The target is the bacterial iron-sulfur cluster insertion protein ErpA.

Target sequence: MGVTLTEKAAGEVKKIITDQSLPEGTVLRVGVQGGGCSGFSYSLNFDTDTSDKDRVVEVHGVKMAVEKKFDPYLDGTVLDFYDGLEKRGFVFNNPNVAKSCGCGSSFQV

Starting nanobody, numbered sequentially along the chain: EVQLVESGGGLVKPGGSLRLSCAASGFSLWRFYLAWFRQAPGKEREFVSKIDALVQMLYADSVKGRFTISRDNAKNSLYLQMNSLRAEDTAVYYCARMRNDYEYGPDIWGQGTLVTVSS

The predicted pose of the binder on its target:
């Protein structure tokens, strides 16, 4: 399976969907966007539309969509959530990343 | 018509505070990453802060601890609370909608609001 998320991350996503009153059928879209210190960064968005260009999976009750073109960049990536005193937020763990910046949200391919 | 309109800029003394607002029309803020940028006279436009769809926030090092980004989906508005302002914060501030296309950066800009920090 290409991209997945931990139970903790899924819980936070579901809470955001409820708290922000997002529509029924909302999916979590995981992708790659330009920007960050290494020229690429992860993106997380909500969406209500998917197409045959997407890989859609459900993990811990969260529907995730990833455009298939991003599979080489994201395969083996785990989305986690950290809620500690020093930082709080979603964290991407990708074993294929050669370099990342200190924020943990960007990478170099 | 997709539009972003900033307001709340003005003249403030060092150490003061301002709250910038950005009203969005023609689209729903929750679907997008949103950002503030600024451009000081004679300088390139620079990143200030962004908030993603999952309410994760990122700040440029120069503003961390002093600026707070937020959004209100019901009012379809983005905000930037600026505290402990310094002369270096003087700039035209722009709100922006971030593209999902990774090659281009923001696709929609507001017209900007001027913030002047001067004693």
């Amino acid at each position: 399976m290409g991209v997945t998320l931990t139970e903790k991350a899924a819980g936070e996503v579901k809470k955001i969907i409820t708290d922000q009153s997002l529509p029924e059928g909302t999916v979590l879209r995981v992708g790659v966007q330009g920007g960050g210190c290494s020229g690429f960064s992860y993106s997380l968005n909500f969406d209500t539309d998917t197409s045959d260009k997407d890989r859609v999976v459900e993990v811990h009750g969260v529907k995730m969509a990833v455009e298939k073109k991003f599979d080489p960049y994201l395969d083996g990536t785990v989305l986690d959530f950290y809620d500690g005193l020093e930082k709080r937020g979603f964290v991407f763990n990708n074993p294929n990343v050669a370099k990342s910046c200190g924020c943990g949200s960007s990478f170099q391919v | 018509e997709v539009q972003l309109v900033e307001s709340g800029g003005g003249l403030v003394k060092p150490g003061g505070s301002l709250r910038l607002s950005c009203a969005a029309s023609g689209f729903s803020l929750w679907r997008f990453y949103l950002a503030w940028f600024r451009q000081a006279p004679g300088k390139e436009r620079e990143f200030v802060s962004k908030i993603d769809a999952l309410v994760q926030m990122l700040y440029a090092d120069s503003v961390k601890g002093r600026f707070t980004i937020s959004r209100d989906n019901a009012k379809n508005s983005l905000y930037l609370q600026m505290n402990s302002l310094r002369a270096e914060d003087t700039a035209v501030y722009y709100c922006a909608r971030m593209r999902n296309d990774y090659e281009y950066g923001p696709d929609i800009w507001g017209q900007g609001t001027l913030v002047t920090v001067s004693s």

All structures and all gains or losses in binding described here are computed predictions, and none has been checked by experiment.

## Design 1: Y102I

The replacement Y102I, in the binder's CDR3, is inferior to the start by the score. The tyrosine lies against target V32, Q33, S43 and F70, hydrogen bonds to S43 and pairs its backbone with that of target G34. With isoleucine, the binder cannot be placed reliably, so there are no new contacts to compare. The starting sequence remains the current lead.

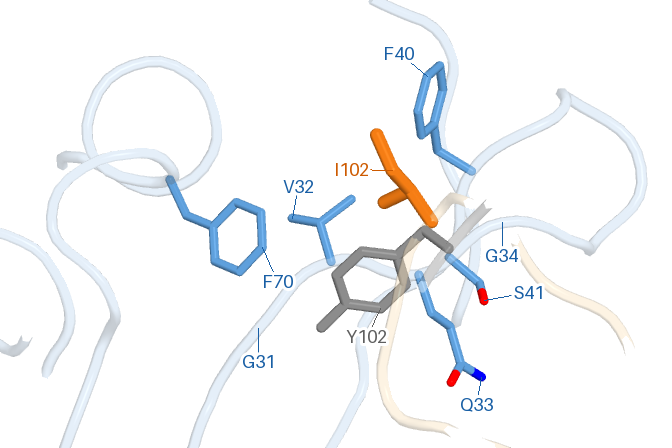
Y102I laid onto the earlier pose, with the old side chain in gray, the new one in orange and target residues, including V32, Q33, G34 and F70, in blue. Only one of the repeated predictions is pictured each time, with dashes for its possible hydrogen bonds; a bond that most other predictions lack is treated as absent in the text.

## Design 2: A53L

A53L in CDR2 is predicted to destabilize the complex. The alanine methyl rests against N45, on a target strand, while the leucine variant has no trustworthy pose. There may be too little room here for a larger, branched side chain. Alanine stays.

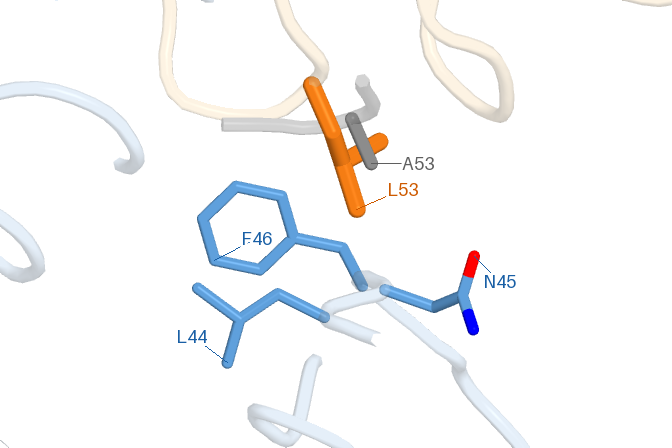
A53L beside target L44, N45 and F46.

## Design 3: L54F

With L54F, also in CDR2, the score is essentially unchanged. Phenylalanine meets the same largely hydrophobic patch as leucine: target I16, L28, L44, N45, F46 and F90. The pose shifts, and binder N100 gains a hydrogen bond to target Q33 while binder Q56 loses one to the backbone of target F90. These exchanges may roughly cancel. The current lead keeps leucine.

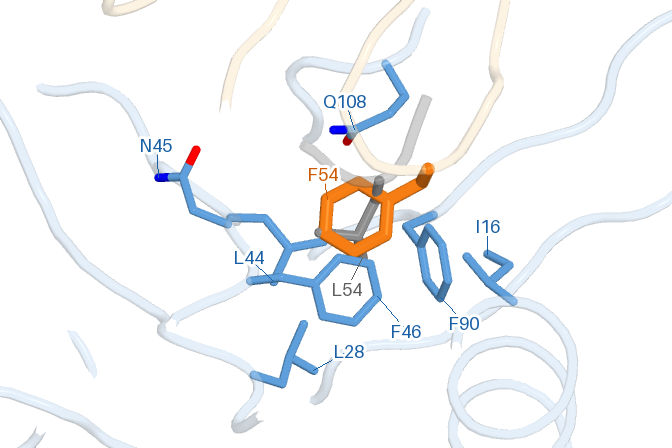
L54F among target I16, L28, L44, F46 and F90.

## Design 4: D101K

D101K in CDR3 is predicted to stabilize the complex greatly. The aspartate has no lasting partner, whereas lysine forms salt bridges with target D47 and D49. It also lies against the positively charged target R29, a cost that the two acidic partners appear to outweigh.

The pose shifts too. Binder D52 now hydrogen bonds to the backbone of target L44 in place of binder Y33, and binder Q56 leaves target F90, so the gain may reflect both the charge pairing and the new seating. This design becomes the current lead.

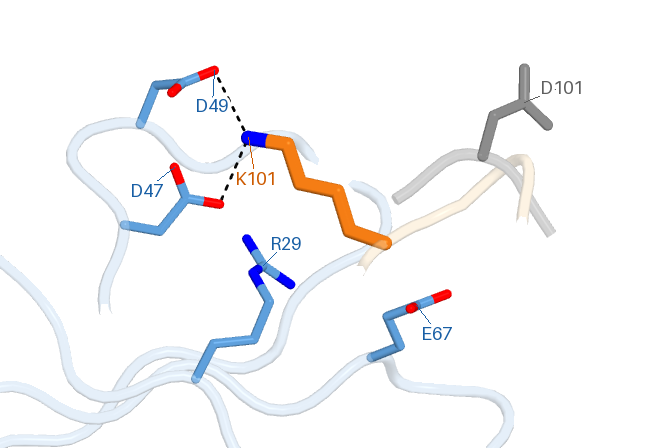
D101K near target R29, D47, D49 and E67, with the old binder laid onto the new pose.

## Design 5: Y102N

By the score, Y102N is far inferior to the current lead. In the shifted pose, binder Y102 has new partners: it hydrogen bonds to target S51 and D54, lies against K53, D54 and E67, and reaches E67 with a backbone hydrogen bond. The asparagine variant yields no dependable pose. Although polar, asparagine probably lacks the reach and ring surface to serve this site. Tyrosine is retained.

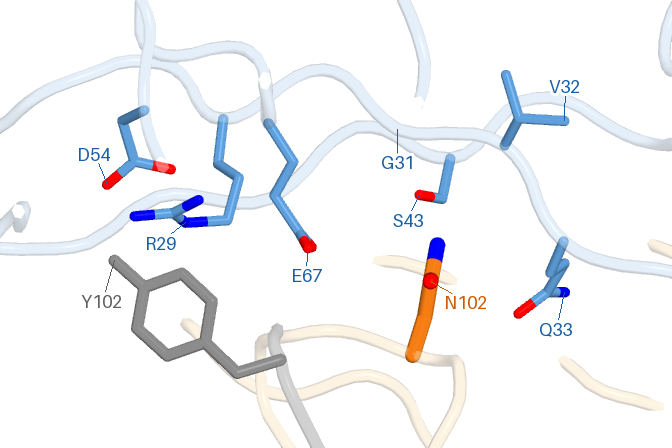
Y102N laid onto the earlier pose, near target R29, Q33, D54 and E67.

## Design 6: Y102E

Y102E, at the same CDR3 position, is predicted to destabilize the complex severely. No convincing pose emerges, so the cause can only be inferred. Glutamate gives up the aromatic ring and would bring negative charge close to target D54 and E67. The replacement is dropped.

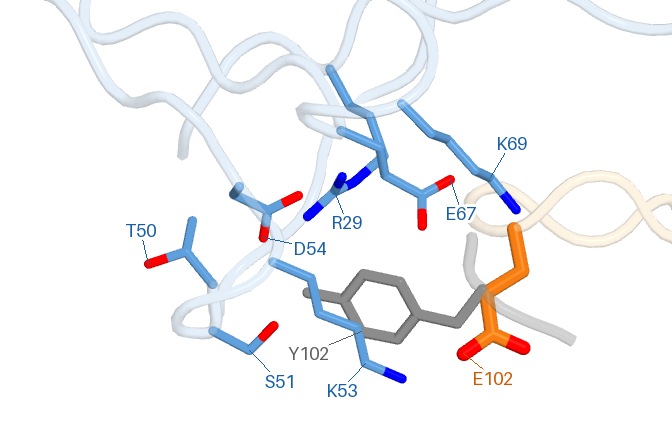
Y102E with target S51, K53, D54 and E67.

## Design 7: Y33S

The CDR1 replacement Y33S is superior by the score. Binder Y33 touches and hydrogen bonds to target Q33, while the serine bonds to target N45 instead. Two further hydrogen bonds appear, from binder K50 to target Q33 and from binder N100 to target N45. Removing the ring may let neighboring polar groups settle against the target strands. The current lead is now Y33S + D101K.

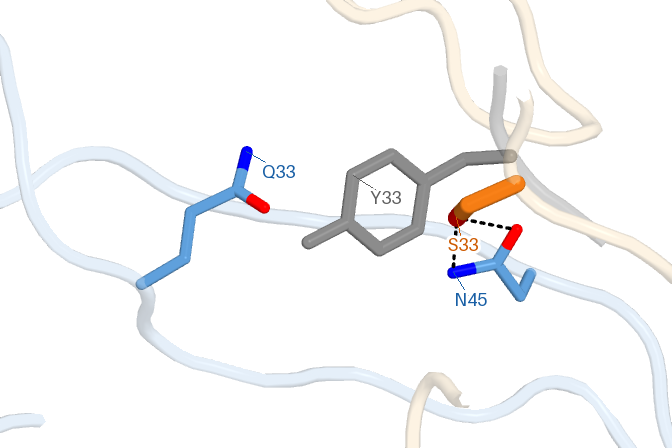
Y33S with target Q33 and N45.

## Design 8: S33K

S33K is predicted to destabilize the complex relative to the new lead. Lysine trades the serine's hydrogen bond to target N45 for one to target Q33, and binder N100 loses its bond to N45 as well. Both larger residues tried here, tyrosine and lysine, reach Q33 and fare worse than serine, which suggests that a short side chain directed at N45 fits better. Serine stays.

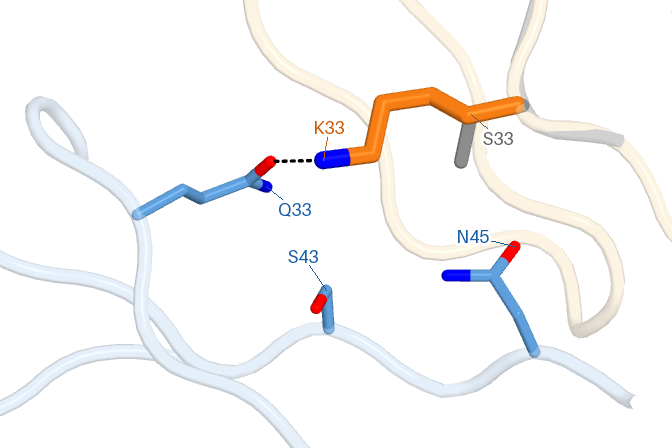
S33K beside target Q33, S43 and N45.

## Design 9: Y104W

Y104W in CDR3 is about level with the current lead by the score. Like tyrosine, tryptophan hydrogen bonds to target E67 and rests against E67 and F70, and it adds contact with target Q33. Elsewhere, the backbone of binder S33 gains a hydrogen bond to target N45 as binder N100 loses one. Either hydrogen-bonding aromatic seems adequate, and tyrosine is carried forward.

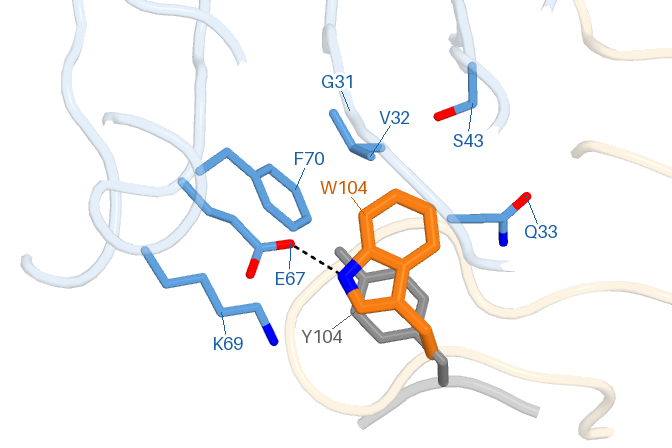
Y104W near target Q33, E67, K69 and F70.

## Design 10: Q56W

Q56W in CDR2 gives a design that is inferior by the score. Glutamine sits against target L44. Tryptophan instead meets target Y42, F92, G104 and S105 and hydrogen bonds to the Y42 backbone. This broader set of contacts does not explain the decline, although leaving L44 may matter. The current lead is unchanged.

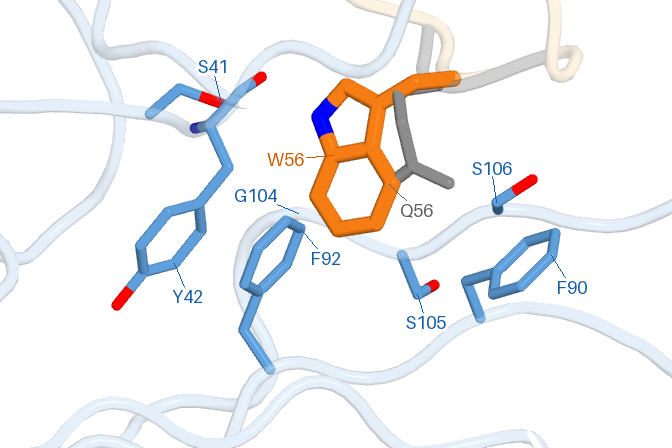
Q56W with target Y42, F92, G104 and S105.

## Design 11: Y102L

The prediction for Y102L in CDR3 is a destabilized complex. Leucine keeps the backbone hydrogen bond to target E67 but loses the tyrosine's packing and its bonds to target S51 and D54. Nearby, binder K101 loses its salt bridge to target D47, and binder Y104 its hydrogen bond to E67. New bonds from binder R31, S33 and K50 apparently do not compensate. Tyrosine remains.

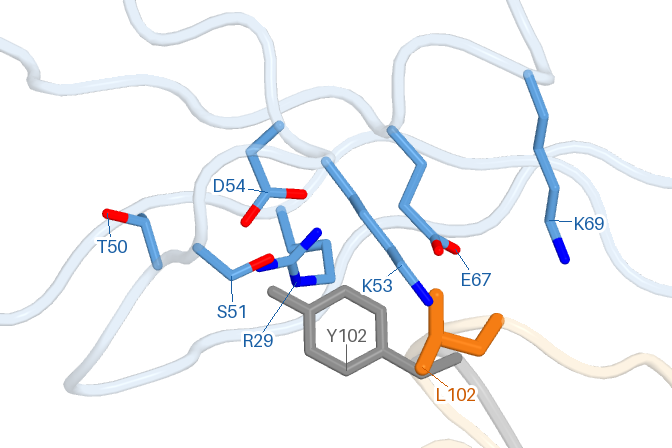
Y102L beside target S51, K53, D54 and E67.

## Design 12: L54W

L54W in CDR2 is inferior by a wide margin in the score. Tryptophan still occupies the hydrophobic patch of target L28, L44, F46 and F90, and extends to V13 and I16. However, the leucine's contact with target N45 and its backbone pairing with L44 are gone. Since phenylalanine is tolerated in design 3, albeit in an earlier lead, the likelier problem is the bulk of the indole rather than aromatic character. Leucine is kept.

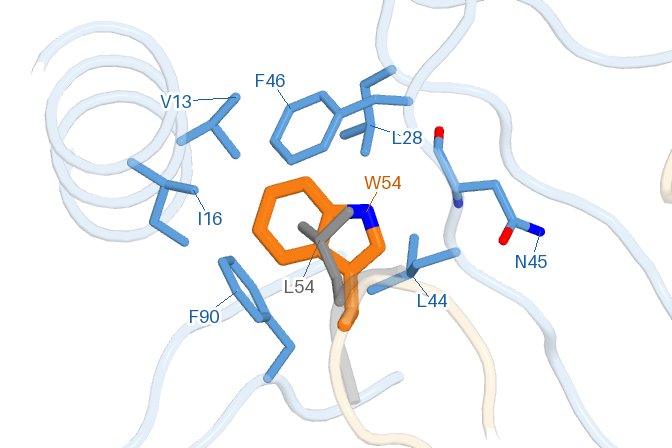
L54W among target V13, I16, L28, L44, F46 and F90.

## Design 13: Q56N

Shortening a CDR2 side chain with Q56N is predicted to destabilize the complex. Asparagine loses the glutamine's contact with target L44 and only grazes Y42, F92 and S105. Binder N100 also loses its hydrogen bond to target N45. Both replacements at position 56 give up L44, so glutamine may have the length and shape that suit that contact. It stays in the current lead.

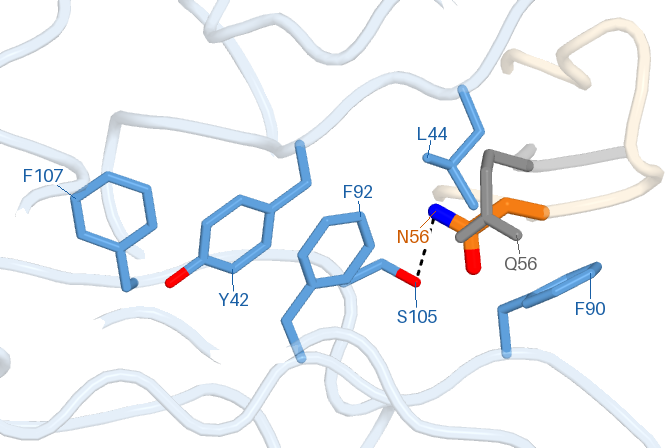
Q56N near target Y42, L44, F92 and S105.

## Design 14: D52L

A large destabilization is predicted for D52L in CDR2. The aspartate lies along target S43, L44 and N45 and hydrogen bonds to the L44 backbone. Leucine, whose side chain cannot make that bond, retains only S43. Binder L54 also loses its backbone pairing with target L44 and its contact with L28, and binder Q56 comes away from L44. The aspartate appears to hold this loop against the target strand, and it is retained.

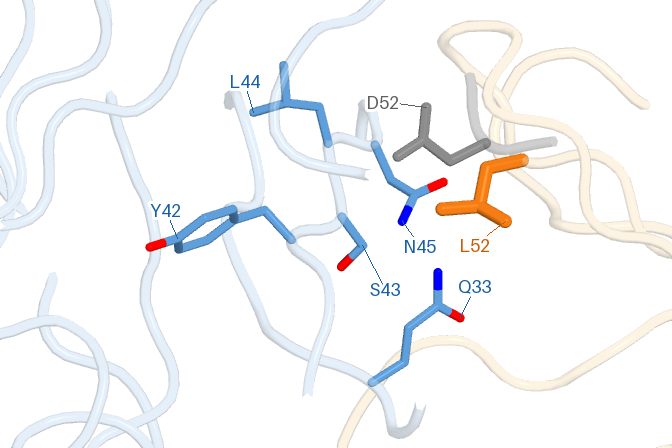
D52L alongside target S43, L44 and N45.

## Design 15: K101S

K101S in CDR3 is inferior to the current lead by the score. Serine merely brushes target E67, and the salt bridges to target D47 and D49 vanish. Neither relief from the like charge of target R29 nor new hydrogen bonds from binder S33, K50 and N100 seem to make up for them. Together with design 4, this points to a need for a long, positive side chain. Lysine stays.

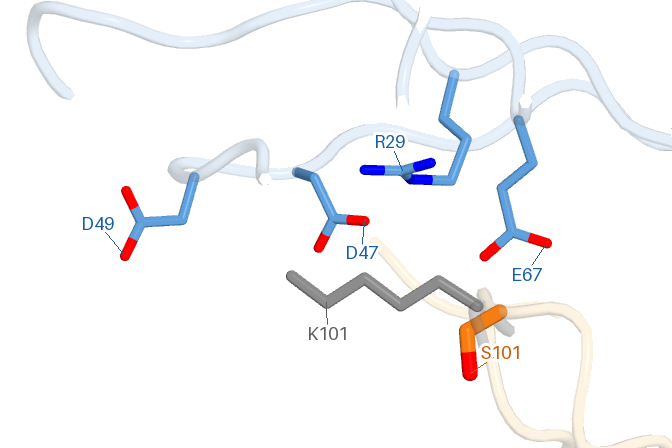
K101S with target R29, D47, D49 and E67.

## Design 16: R31Y

R31Y in CDR1 is predicted to stabilize the complex. Arginine touches target F46 and forms a salt bridge with D47, while tyrosine lies across F46, D47 and T48. Binder W30 gains a backbone pairing with target F46, although binder N100 loses its hydrogen bond to target N45. The lost salt bridge may be affordable because binder K101 already pairs with D47. The current lead becomes R31Y + Y33S + D101K.

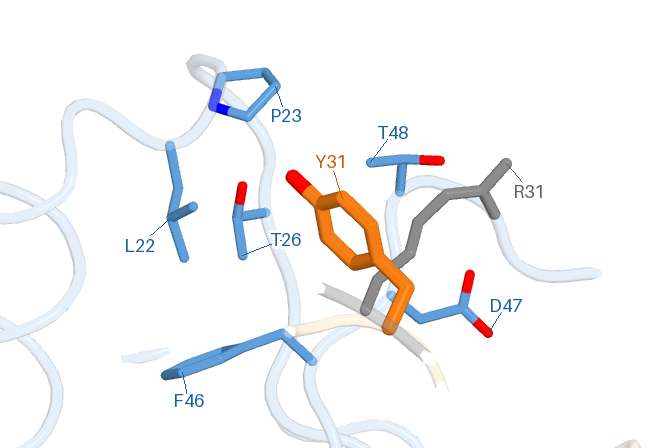
R31Y near target L22, F46, D47 and T48.

## Design 17: F32Y

F32Y in CDR1 leaves predicted stability about where it is. Both rings make only glancing contact with target N45, so the added hydroxyl seems to find nothing useful to do. The current lead keeps phenylalanine.

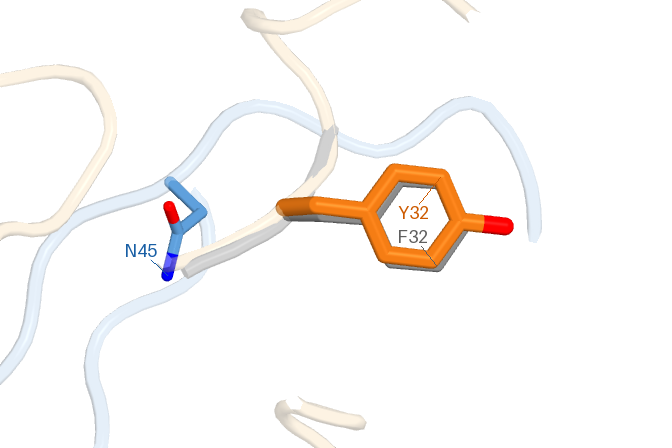
F32Y beside target N45.

## Design 18: Y102V

With Y102V in CDR3, the design is inferior by the score. Valine makes no persistent contact, forfeiting the tyrosine's network with target S51, K53, D54 and E67. Binder K101 also loses its packing against target R29 and D47 and its salt bridge to D47. Leucine at 102 disturbs the same bridge, which suggests that tyrosine helps position its neighbor. The replacement is not kept.

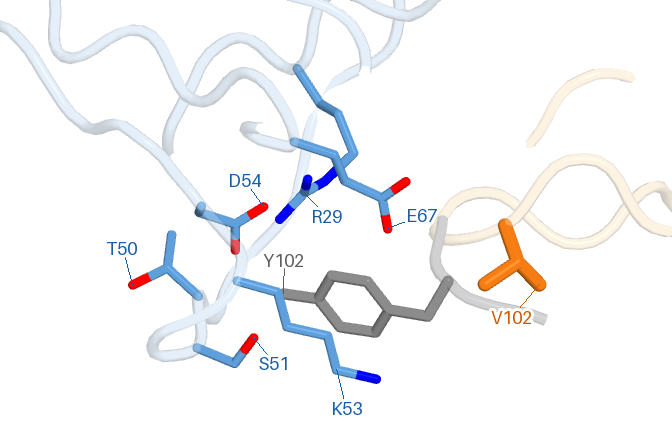
Y102V with target R29, S51, K53, D54 and E67.

## Design 19: W30R

W30R in CDR1 is predicted to destabilize the complex. Tryptophan covers target I16 and Q20 on a helix, L22 on a loop and F46 on a strand, and pairs its backbone with F46. Arginine touches L22 and hydrogen bonds to the Q20 backbone but leaves I16 and F46. A flexible, charged chain is probably a poor substitute for a broad ring on this mostly nonpolar surface. Tryptophan remains.

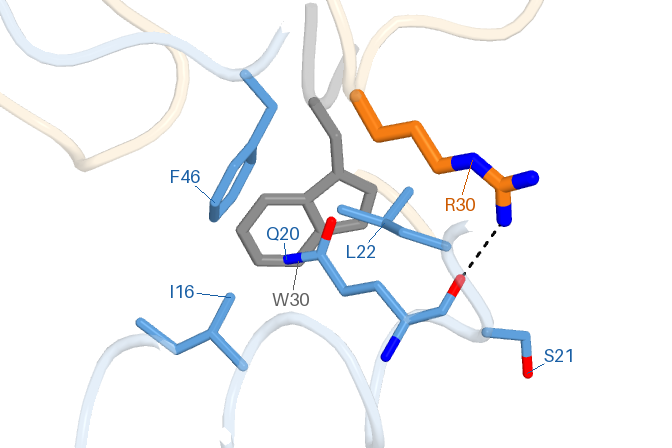
W30R among target I16, Q20, L22 and F46.

## Final design

The best design overall is design 16, carrying R31Y + Y33S + D101K. It is far superior to the start by the score, and its interface is predicted with moderate confidence.

Final sequence: EVQLVESGGGLVKPGGSLRLSCAASGFSLWYFSLAWFRQAPGKEREFVSKIDALVQMLYADSVKGRFTISRDNAKNSLYLQMNSLRAEDTAVYYCARMRNKYEYGPDIWGQGTLVTVSS

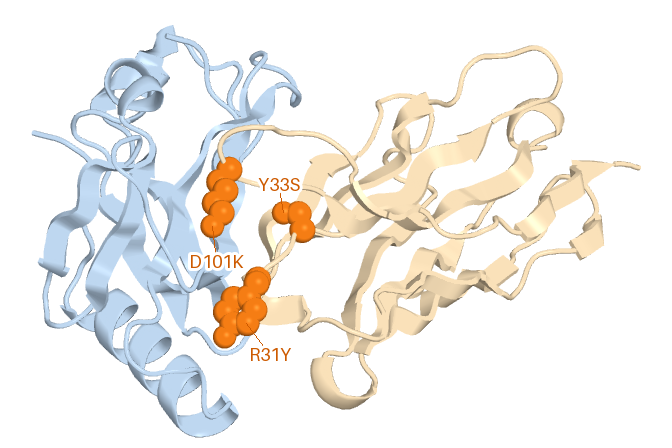
The whole final complex, with the target in pale blue, the binder in pale orange and the side chains of R31Y + Y33S + D101K as orange spheres.

## What ErpA wants from a binder

The predictions favor a binder that lies close along the target strand from S43 to F46. Binder D52, A53 and L54 hydrogen bond to the backbone of target L44, and binder S33 bonds to target N45. This arrangement is best served by small residues at 33 and 53, aspartate at 52 and glutamine at 56. Binder position 54 fills the adjoining hydrophobic patch with leucine, and phenylalanine does about as well in the starting sequence. In CDR1, aromatic residues at 30 and 31 are preferred to arginine around target F46.

In CDR3, the predictions favor lysine at 101, facing target D47 and D49. Tyrosine at 102, which offers both a ring and a hydroxyl to the region of target S51, K53, D54 and E67, outperforms every replacement tried. There is more freedom at binder 104, which accepts tyrosine or tryptophan, and at CDR1 position 32, which accepts phenylalanine or tyrosine.

The predictions argue against bulky residues at binder 33 or 53, tryptophan at 54 or 56, a shorter amide at 56, a nonpolar residue at 52, and loss of the charge at 101 or the tyrosine at 102. Touching more of the target does not by itself improve predicted binding, particularly when it costs a backbone hydrogen bond to the strand.